# Fitting a Minibinder to an ACT Domain

How can a small protein grip a surface that mixes greasy side chains, charged groups and the edge of a β-strand? Nonpolar groups need cover, while polar groups need partners to replace the water they lose. This is the problem posed by our target, an ACT domain-containing protein from Natranaerobius trueperi.

Target sequence: MSVVIMLNDRSGALAEVLKVLAAARANVLTINQGIPIHGVSNVSIFFDTQFLILDIQTVIQNIEQLQNVKSVEVVGQKDSN

Starting binder, 88 residues: SLSREERRRILRRLAEILARENPEMLKALLRFVDRRLRREQGQVQVPPQITIAPESSPEVIMFLILWGSSPDEEDKQEIIEYMRRLLQ

This is the structural model for those sequences.
Amino acid sequence: MSVVIMLNDRSGALAEVLKVLAAARANVLTINQGIPIHGVSNVSIFFDTQFLILDIQTVIQNIEQLQNVKSVEVVGQKDSN
Amino acid sequence: SLSREERRRILRRLAEILARENPEMLKALLRFVDRRLRREQGQVQVPPQITIAPESSPEVIMFLILWGSSPDEEDKQEIIEYMRRLLQ
């Protein structure tokens, strides 16, 4: 599964996102952080959902609620229901 | 929560485990966090990217959470230098 997250370009913003994914038992495979534009950067995260303990919409909502997250876009799903 | 010294000790321990078990993963992790820190300092234009070996994912993700949560830039630099020493 792939998401693109718009973050405020602050030191701890990515760590906050990774905490949510780890707590949900997402297996993170790649992290790609783009160049910041006007203090905002796009971060692409690919993760495996086989072992999630929360449904994917709850995980997305938990990321969207983070103070430094402006938006979350689901770009690719391989095993969506 | 963790004290500053506990966080640094755990970060060093995670780096040591990776150096032993998957040194190429430690090299990739070093490059990723070094680029992130330099970008925060306005020094690097190349976007940071990392691909995580599944067998090392728990160590790499814990490292990224703890390192990214560190408020002190000097601590981040110290850990990067330690990782370099492990890879020499």

All structures and outcomes here are computed predictions, untested by experiment. Each variant is made from the working design, the best so far, and its mutations are carried forward only if it improves on that design. Mutations are always in the binder.

## Variant 1

Problem: Would Ile61→Ala disrupt binding to the target?

Solution: Yes, binding is predicted to suffer severely. Ile61, in the binder's third helix, rests against target Val28. With alanine, no reliable complex emerges, probably because a lone methyl group cannot fill this nonpolar space.

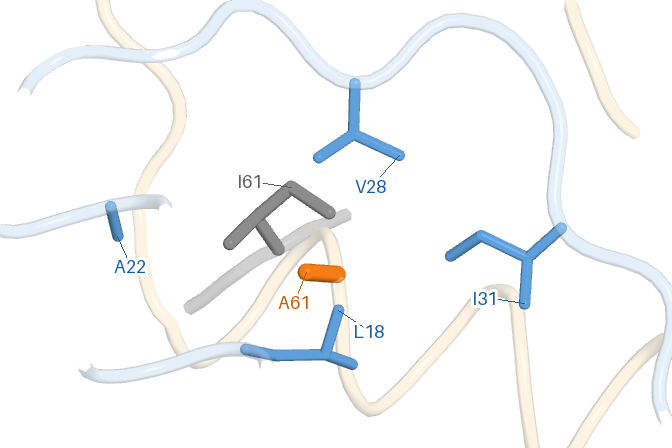
Ile61→Ala near target Leu18, Ala22, Val28 and Ile31, with the old side chain gray, the new one orange and target residues blue. These views use one predicted model apiece and draw its polar contacts as dashes; only those that persist from model to model count as bonds in the text.

## Variant 2

Problem: Does Ser69→Glu do anything to binding at all?

Solution: Yes, it strengthens predicted binding. Ser69, in the third helix, only grazes target Ala15 and Lys19. The longer, negatively charged glutamate forms a salt bridge with Lys19, which likely outweighs binder Glu40's lost packing against target Ser11. This becomes the working design.

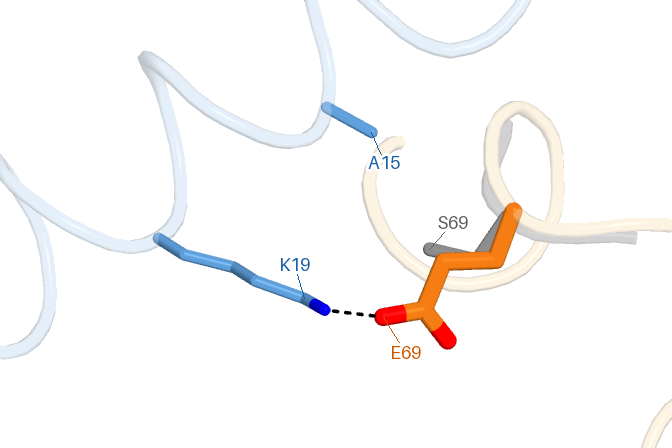
Ser69→Glu beside target Ala15 and Lys19.

## Variant 3

Problem: Does Leu64→Gln improve binding, or is it a liability?

Solution: It is a major predicted liability. Leu64, also in the third helix, lies against target Leu18. Glutamine leaves the binder without a convincing placement, suggesting that a polar amide is a poor partner for that leucine.

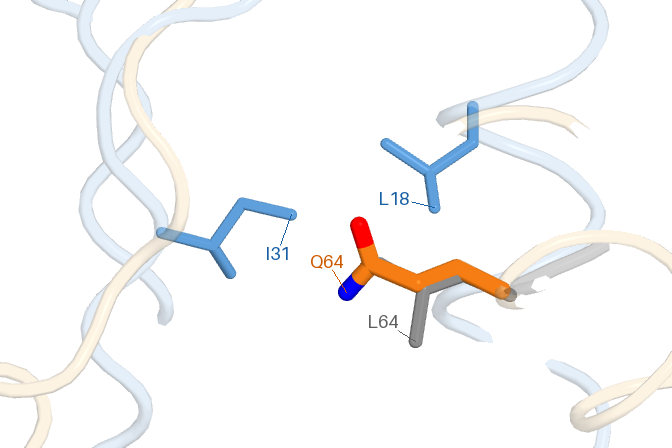
Leu64→Gln, overlaid on the earlier pose, near target Leu18 and Ile31.

## Variant 4

Problem: Do Arg36→Ala, Ile50→Arg and Pro54→Lys hurt binding?

Solution: Yes, badly, in the prediction. Arg36, in the second helix, touches target Leu14 and hydrogen-bonds to Gln33. Binder Ile50 pairs backbones with target Ile31 and packs against it, while Pro54 merely brushes target Leu29. The variant has no dependable pose. Putting charge against Ile31 may contribute, but no mutation is isolated.

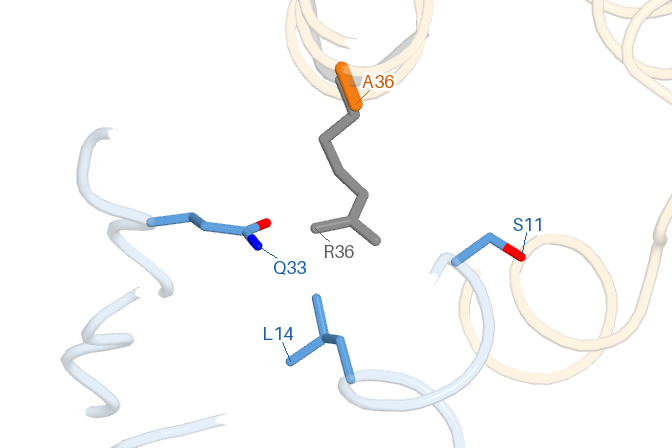
Arg36→Ala, overlaid on the earlier pose, near target Ser11, Leu14 and Gln33.

## Variant 5

Problem: Is the variant with Glu40→Ser, Gln49→Asn and Ile65→Ala an improvement or a regression?

Solution: A large regression in predicted binding. Glu40 only skims target Ser11, but Gln49 hydrogen-bonds to target Asn32, and Ile65 covers target Leu18 and Lys19. With all three shortened, the model cannot place the binder confidently, perhaps through lost reach and packing.

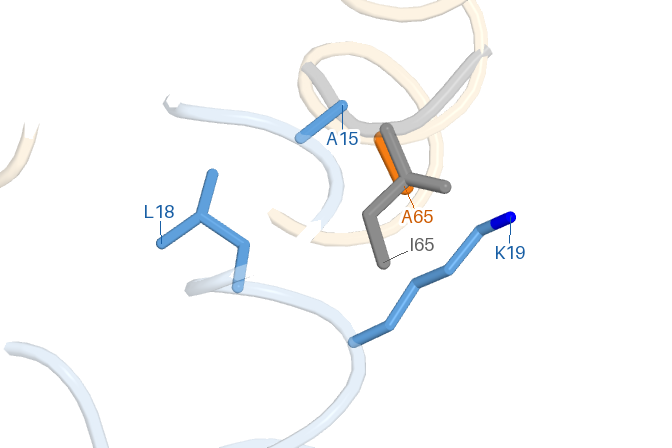
Ile65→Ala, overlaid on the earlier pose, near target Ala15, Leu18 and Lys19.

## Variant 6

Problem: Would Arg39→Lys disrupt binding?

Solution: Yes, predicted binding falls sharply. In the working design, Arg39 of the second helix leans on target Pro36. Lysine instead makes a salt bridge with target Asp9. That looks favorable, so the contacts do not explain the loss.

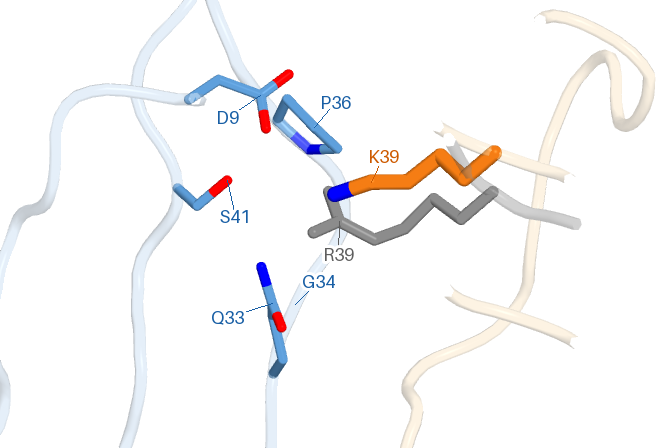
Arg39→Lys near target Asp9, Gln33 and Pro36.

## Variant 7

Problem: Do Ile52→Val, Leu64→Ser and Ile65→Ala do anything to binding?

Solution: Yes, they greatly weaken predicted binding. Ile52, in the binder's strand, packs against target Val28 and Leu29 and pairs with the Leu29 backbone. Leu64 and Ile65 cover target Leu18. No credible complex remains, plausibly because so much nonpolar surface disappears at once.

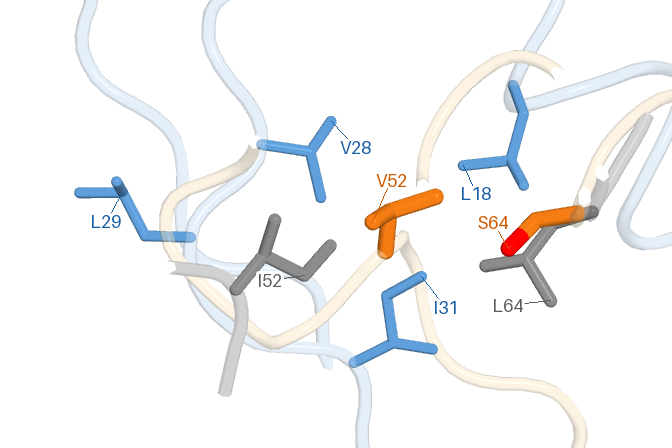
Ile52→Val and Leu64→Ser, overlaid on the earlier pose, near target Leu18, Val28 and Leu29.

## Variant 8

Problem: Does Arg39→Asn improve binding, or is it a liability?

Solution: Neither; it is predicted to be about neutral. Arginine's contact with target Pro36 gives way to a faint touch on Gln33. Apparently neither that packing nor a positive charge is essential here.

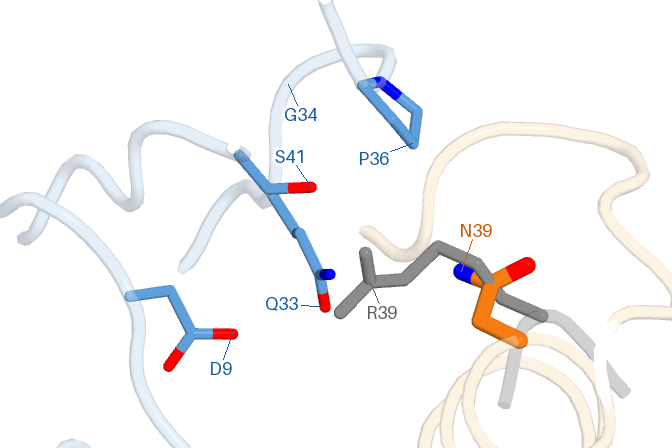
Arg39→Asn near target Asp9, Gln33 and Pro36.

## Variant 9

Problem: Do Pro47→Tyr, Ile50→Lys and Thr51→His hurt binding?

Solution: Yes, predicted binding is far poorer. Pro47, in a loop, lightly touches target Asn32, Gln33 and Ile35, and Thr51 grazes target Leu29 and Thr30. The variant finds no trustworthy pose. Ile50's nonpolar contact with target Ile31 is again traded for a charge, a plausible but unseparated cause.

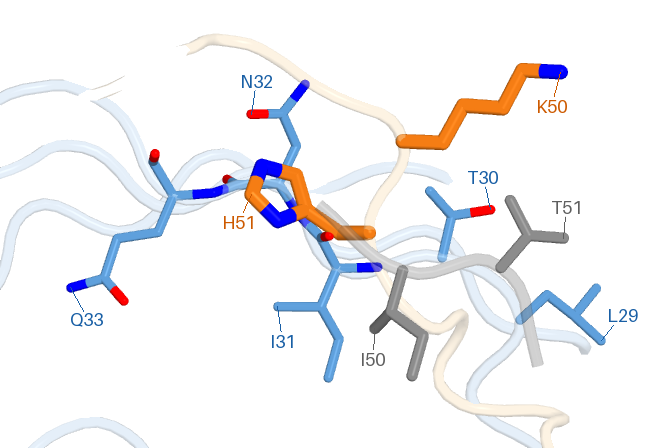
Ile50→Lys and Thr51→His, overlaid on the earlier pose, beside target Leu29 through Gln33.

## Variant 10

Problem: Is Leu64→Lys an improvement or a regression over the working design?

Solution: A steep predicted regression. Lysine replaces the leucine that meets target Leu18, and the binder's placement becomes uncertain. Together with glutamine, this suggests that the spot resists polar groups, charged or not.

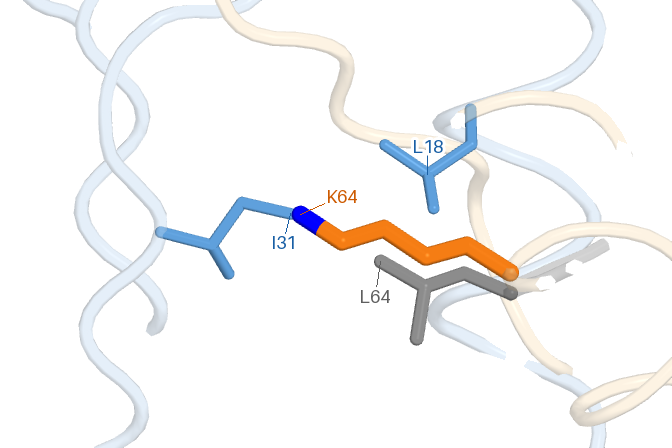
Leu64→Lys, overlaid on the earlier pose, near target Leu18 and Ile31.

## Variant 11

Problem: Would Arg39→Ile disrupt binding?

Solution: Yes, predicted binding is weaker, though less drastically than with lysine. Isoleucine sits against target Pro36 just as arginine does, so this contact does not account for the decline.

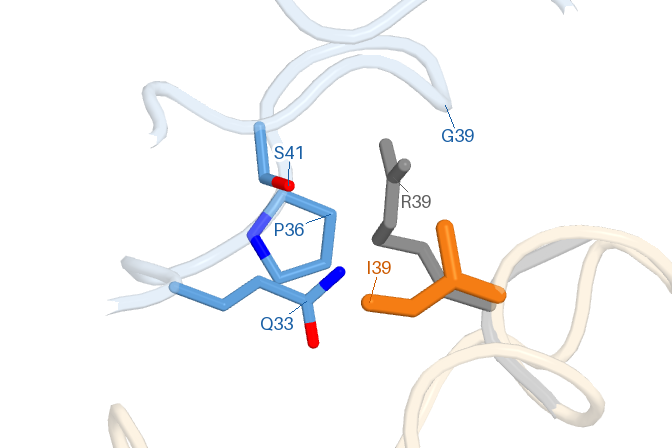
Arg39→Ile near target Gln33, Pro36 and Ser41, with the old binder overlaid on the new pose.

## Variant 12

Problem: Does Ile65→Met do anything to binding at all?

Solution: Yes, it weakens predicted binding greatly. Ile65 fits against target Leu18 and Lys19. Methionine is also nonpolar, but longer and unbranched, and it yields no reliable complex. Shape appears to matter as well as greasiness.

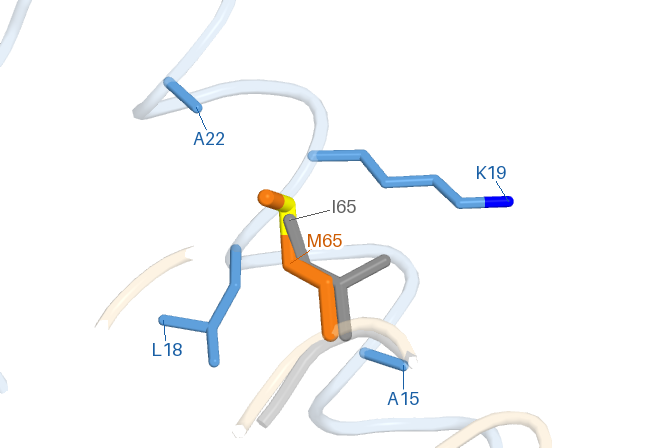
Ile65→Met, overlaid on the earlier pose, near target Ala15, Leu18, Lys19 and Ala22.

## Variant 13

Problem: Does Ile65→Phe improve binding, or is it a liability?

Solution: It is a serious predicted liability. A broad, flat ring replaces the isoleucine facing target Leu18 and Lys19, and no convincing pose results. This again points to a space that suits isoleucine's compact shape.

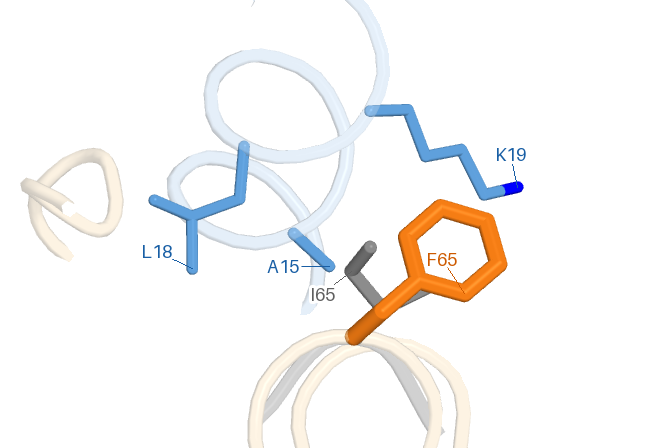
Ile65→Phe, overlaid on the earlier pose, near target Ala15, Leu18 and Lys19.

## Variant 14

Problem: Do Phe32→Met, Arg39→Phe and Pro47→Phe hurt binding?

Solution: Yes, heavily, according to the model. Phe32, in the second helix, packs against target Ile31, whereas methionine only brushes Leu14 and Gln33. Phe39 keeps the contact with target Pro36, and Phe47 settles against Gln33 and Pro36. Binder Lys76 gains a hydrogen bond to target Ser11, while Arg36 loses its bond to Gln33. The new contacts may not repay the lost ones, but blame cannot be divided.

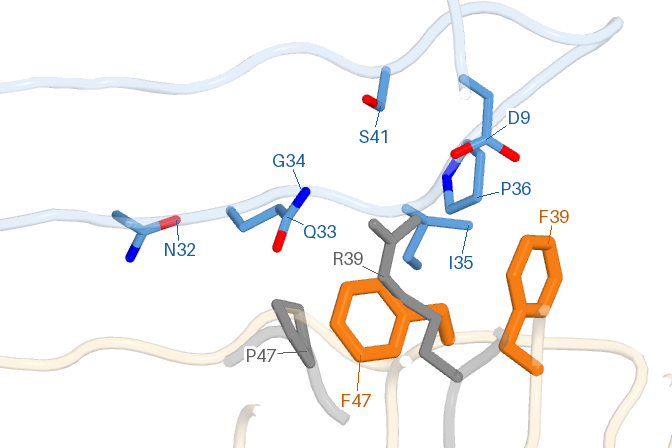
Arg39→Phe and Pro47→Phe near target Gln33, Ile35 and Pro36.

## Variant 15

Problem: Is Pro48→Ile an improvement or a regression?

Solution: A predicted improvement. Both residues pack against target Gln33 and pair with its backbone. Elsewhere, binder Pro47 and Pro54 gain packing on target Ile35 and Leu29 respectively, and Ser57 hydrogen-bonds to the target's Val28 backbone. Isoleucine suits β-strands better than proline does, so it may seat the whole strand more snugly. This becomes the working design.

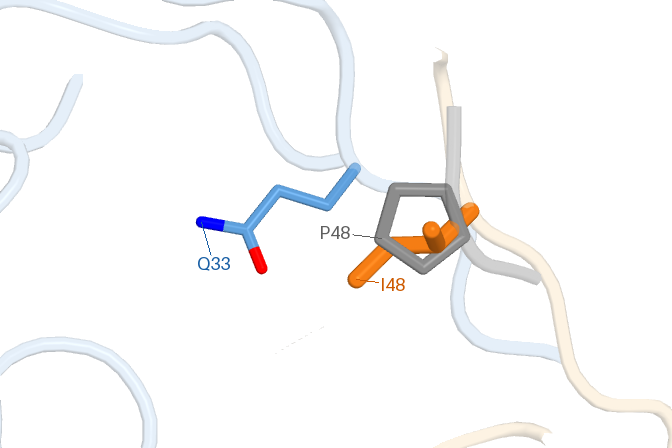
Pro48→Ile beside target Gln33.

## Variant 16

Problem: Would Phe32→Thr, Ile50→Ser and Ser70→Met disrupt binding?

Solution: Yes, the predicted disruption is severe. Phe32 and Ile50 both cover target Ile31, while Ser70, in a loop, makes no lasting contact. The variant cannot be placed with confidence, possibly because two small polar residues leave Ile31 uncovered.

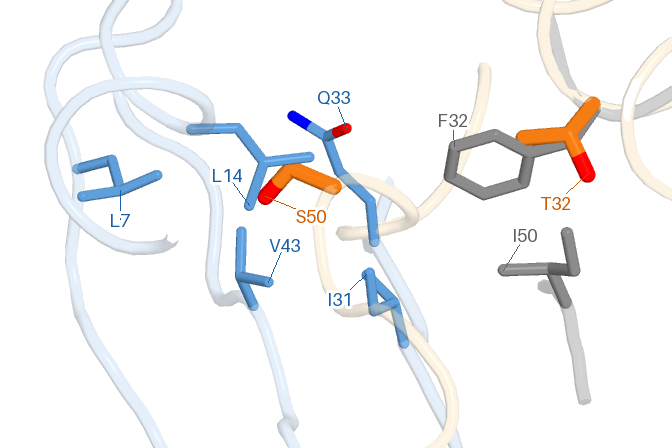
Ile50→Ser and Phe32→Thr, overlaid on the earlier pose, near target Leu14, Ile31 and Gln33.

## Variant 17

Problem: Do Leu30→Ala, Arg36→Met and Pro58→Glu do anything to binding?

Solution: Yes, they strengthen predicted binding. Helical positions 30 and 58 have no steady target contact before or after. Met36 gives up arginine's hydrogen bond to target Gln33 but packs against Ser11, Leu14 and Gln33. Binder Phe32 gains contact with Leu14, and Glu40 hydrogen-bonds to Ser11. Binder Ile52 and Pro54 lose their packing on target Leu29, and Ser57 its bond to Val28. Better cover for Leu14 may explain the gain, though no mutation is isolated. All three are kept.

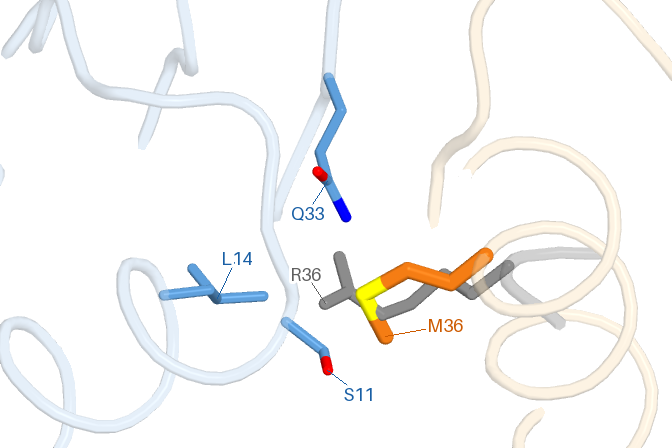
Arg36→Met near target Ser11, Leu14 and Gln33.

## What the target wants

The best design is variant 17, carrying Leu30→Ala, Arg36→Met, Pro48→Ile, Pro58→Glu and Ser69→Glu. It is predicted to bind far better than the starting binder, with a confidently modelled interface.

Final sequence: SLSREERRRILRRLAEILARENPEMLKALARFVDRMLRREQGQVQVPIQITIAPESSEEVIMFLILWGESPDEEDKQEIIEYMRRLLQ

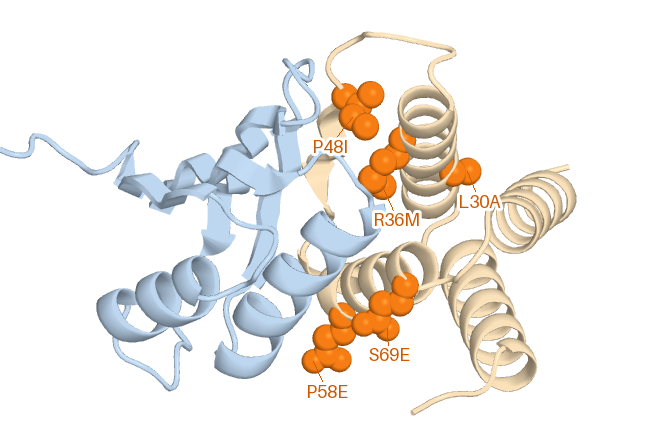
The final complex, with the target pale blue, the binder pale orange and side chains that differ from the start as orange spheres.

The predictions favor a binder strand whose Ile48, Ile50 and Ile52 pair with the backbones of target Gln33, Ile31 and Leu29. Beside it, they favor branched nonpolar side chains at binder positions 61, 64 and 65, covering target Leu18 and Val28. Binder Phe32 and Met36 shelter target Leu14, although their support comes from combined mutations. At the rim, binder Glu69 pairs with target Lys19, and Glu40 and Lys76 hydrogen-bond to target Ser11.

The predictions argue against shrinking Ile61, making Leu64 polar, or replacing Ile65 with methionine or phenylalanine. Polar residues at position 50 also look risky, though none is tried alone. At position 39, where the final arginine bridges to target Asp9, they tolerate asparagine but disfavor lysine and isoleucine, so a salt bridge alone does not guarantee better predicted binding.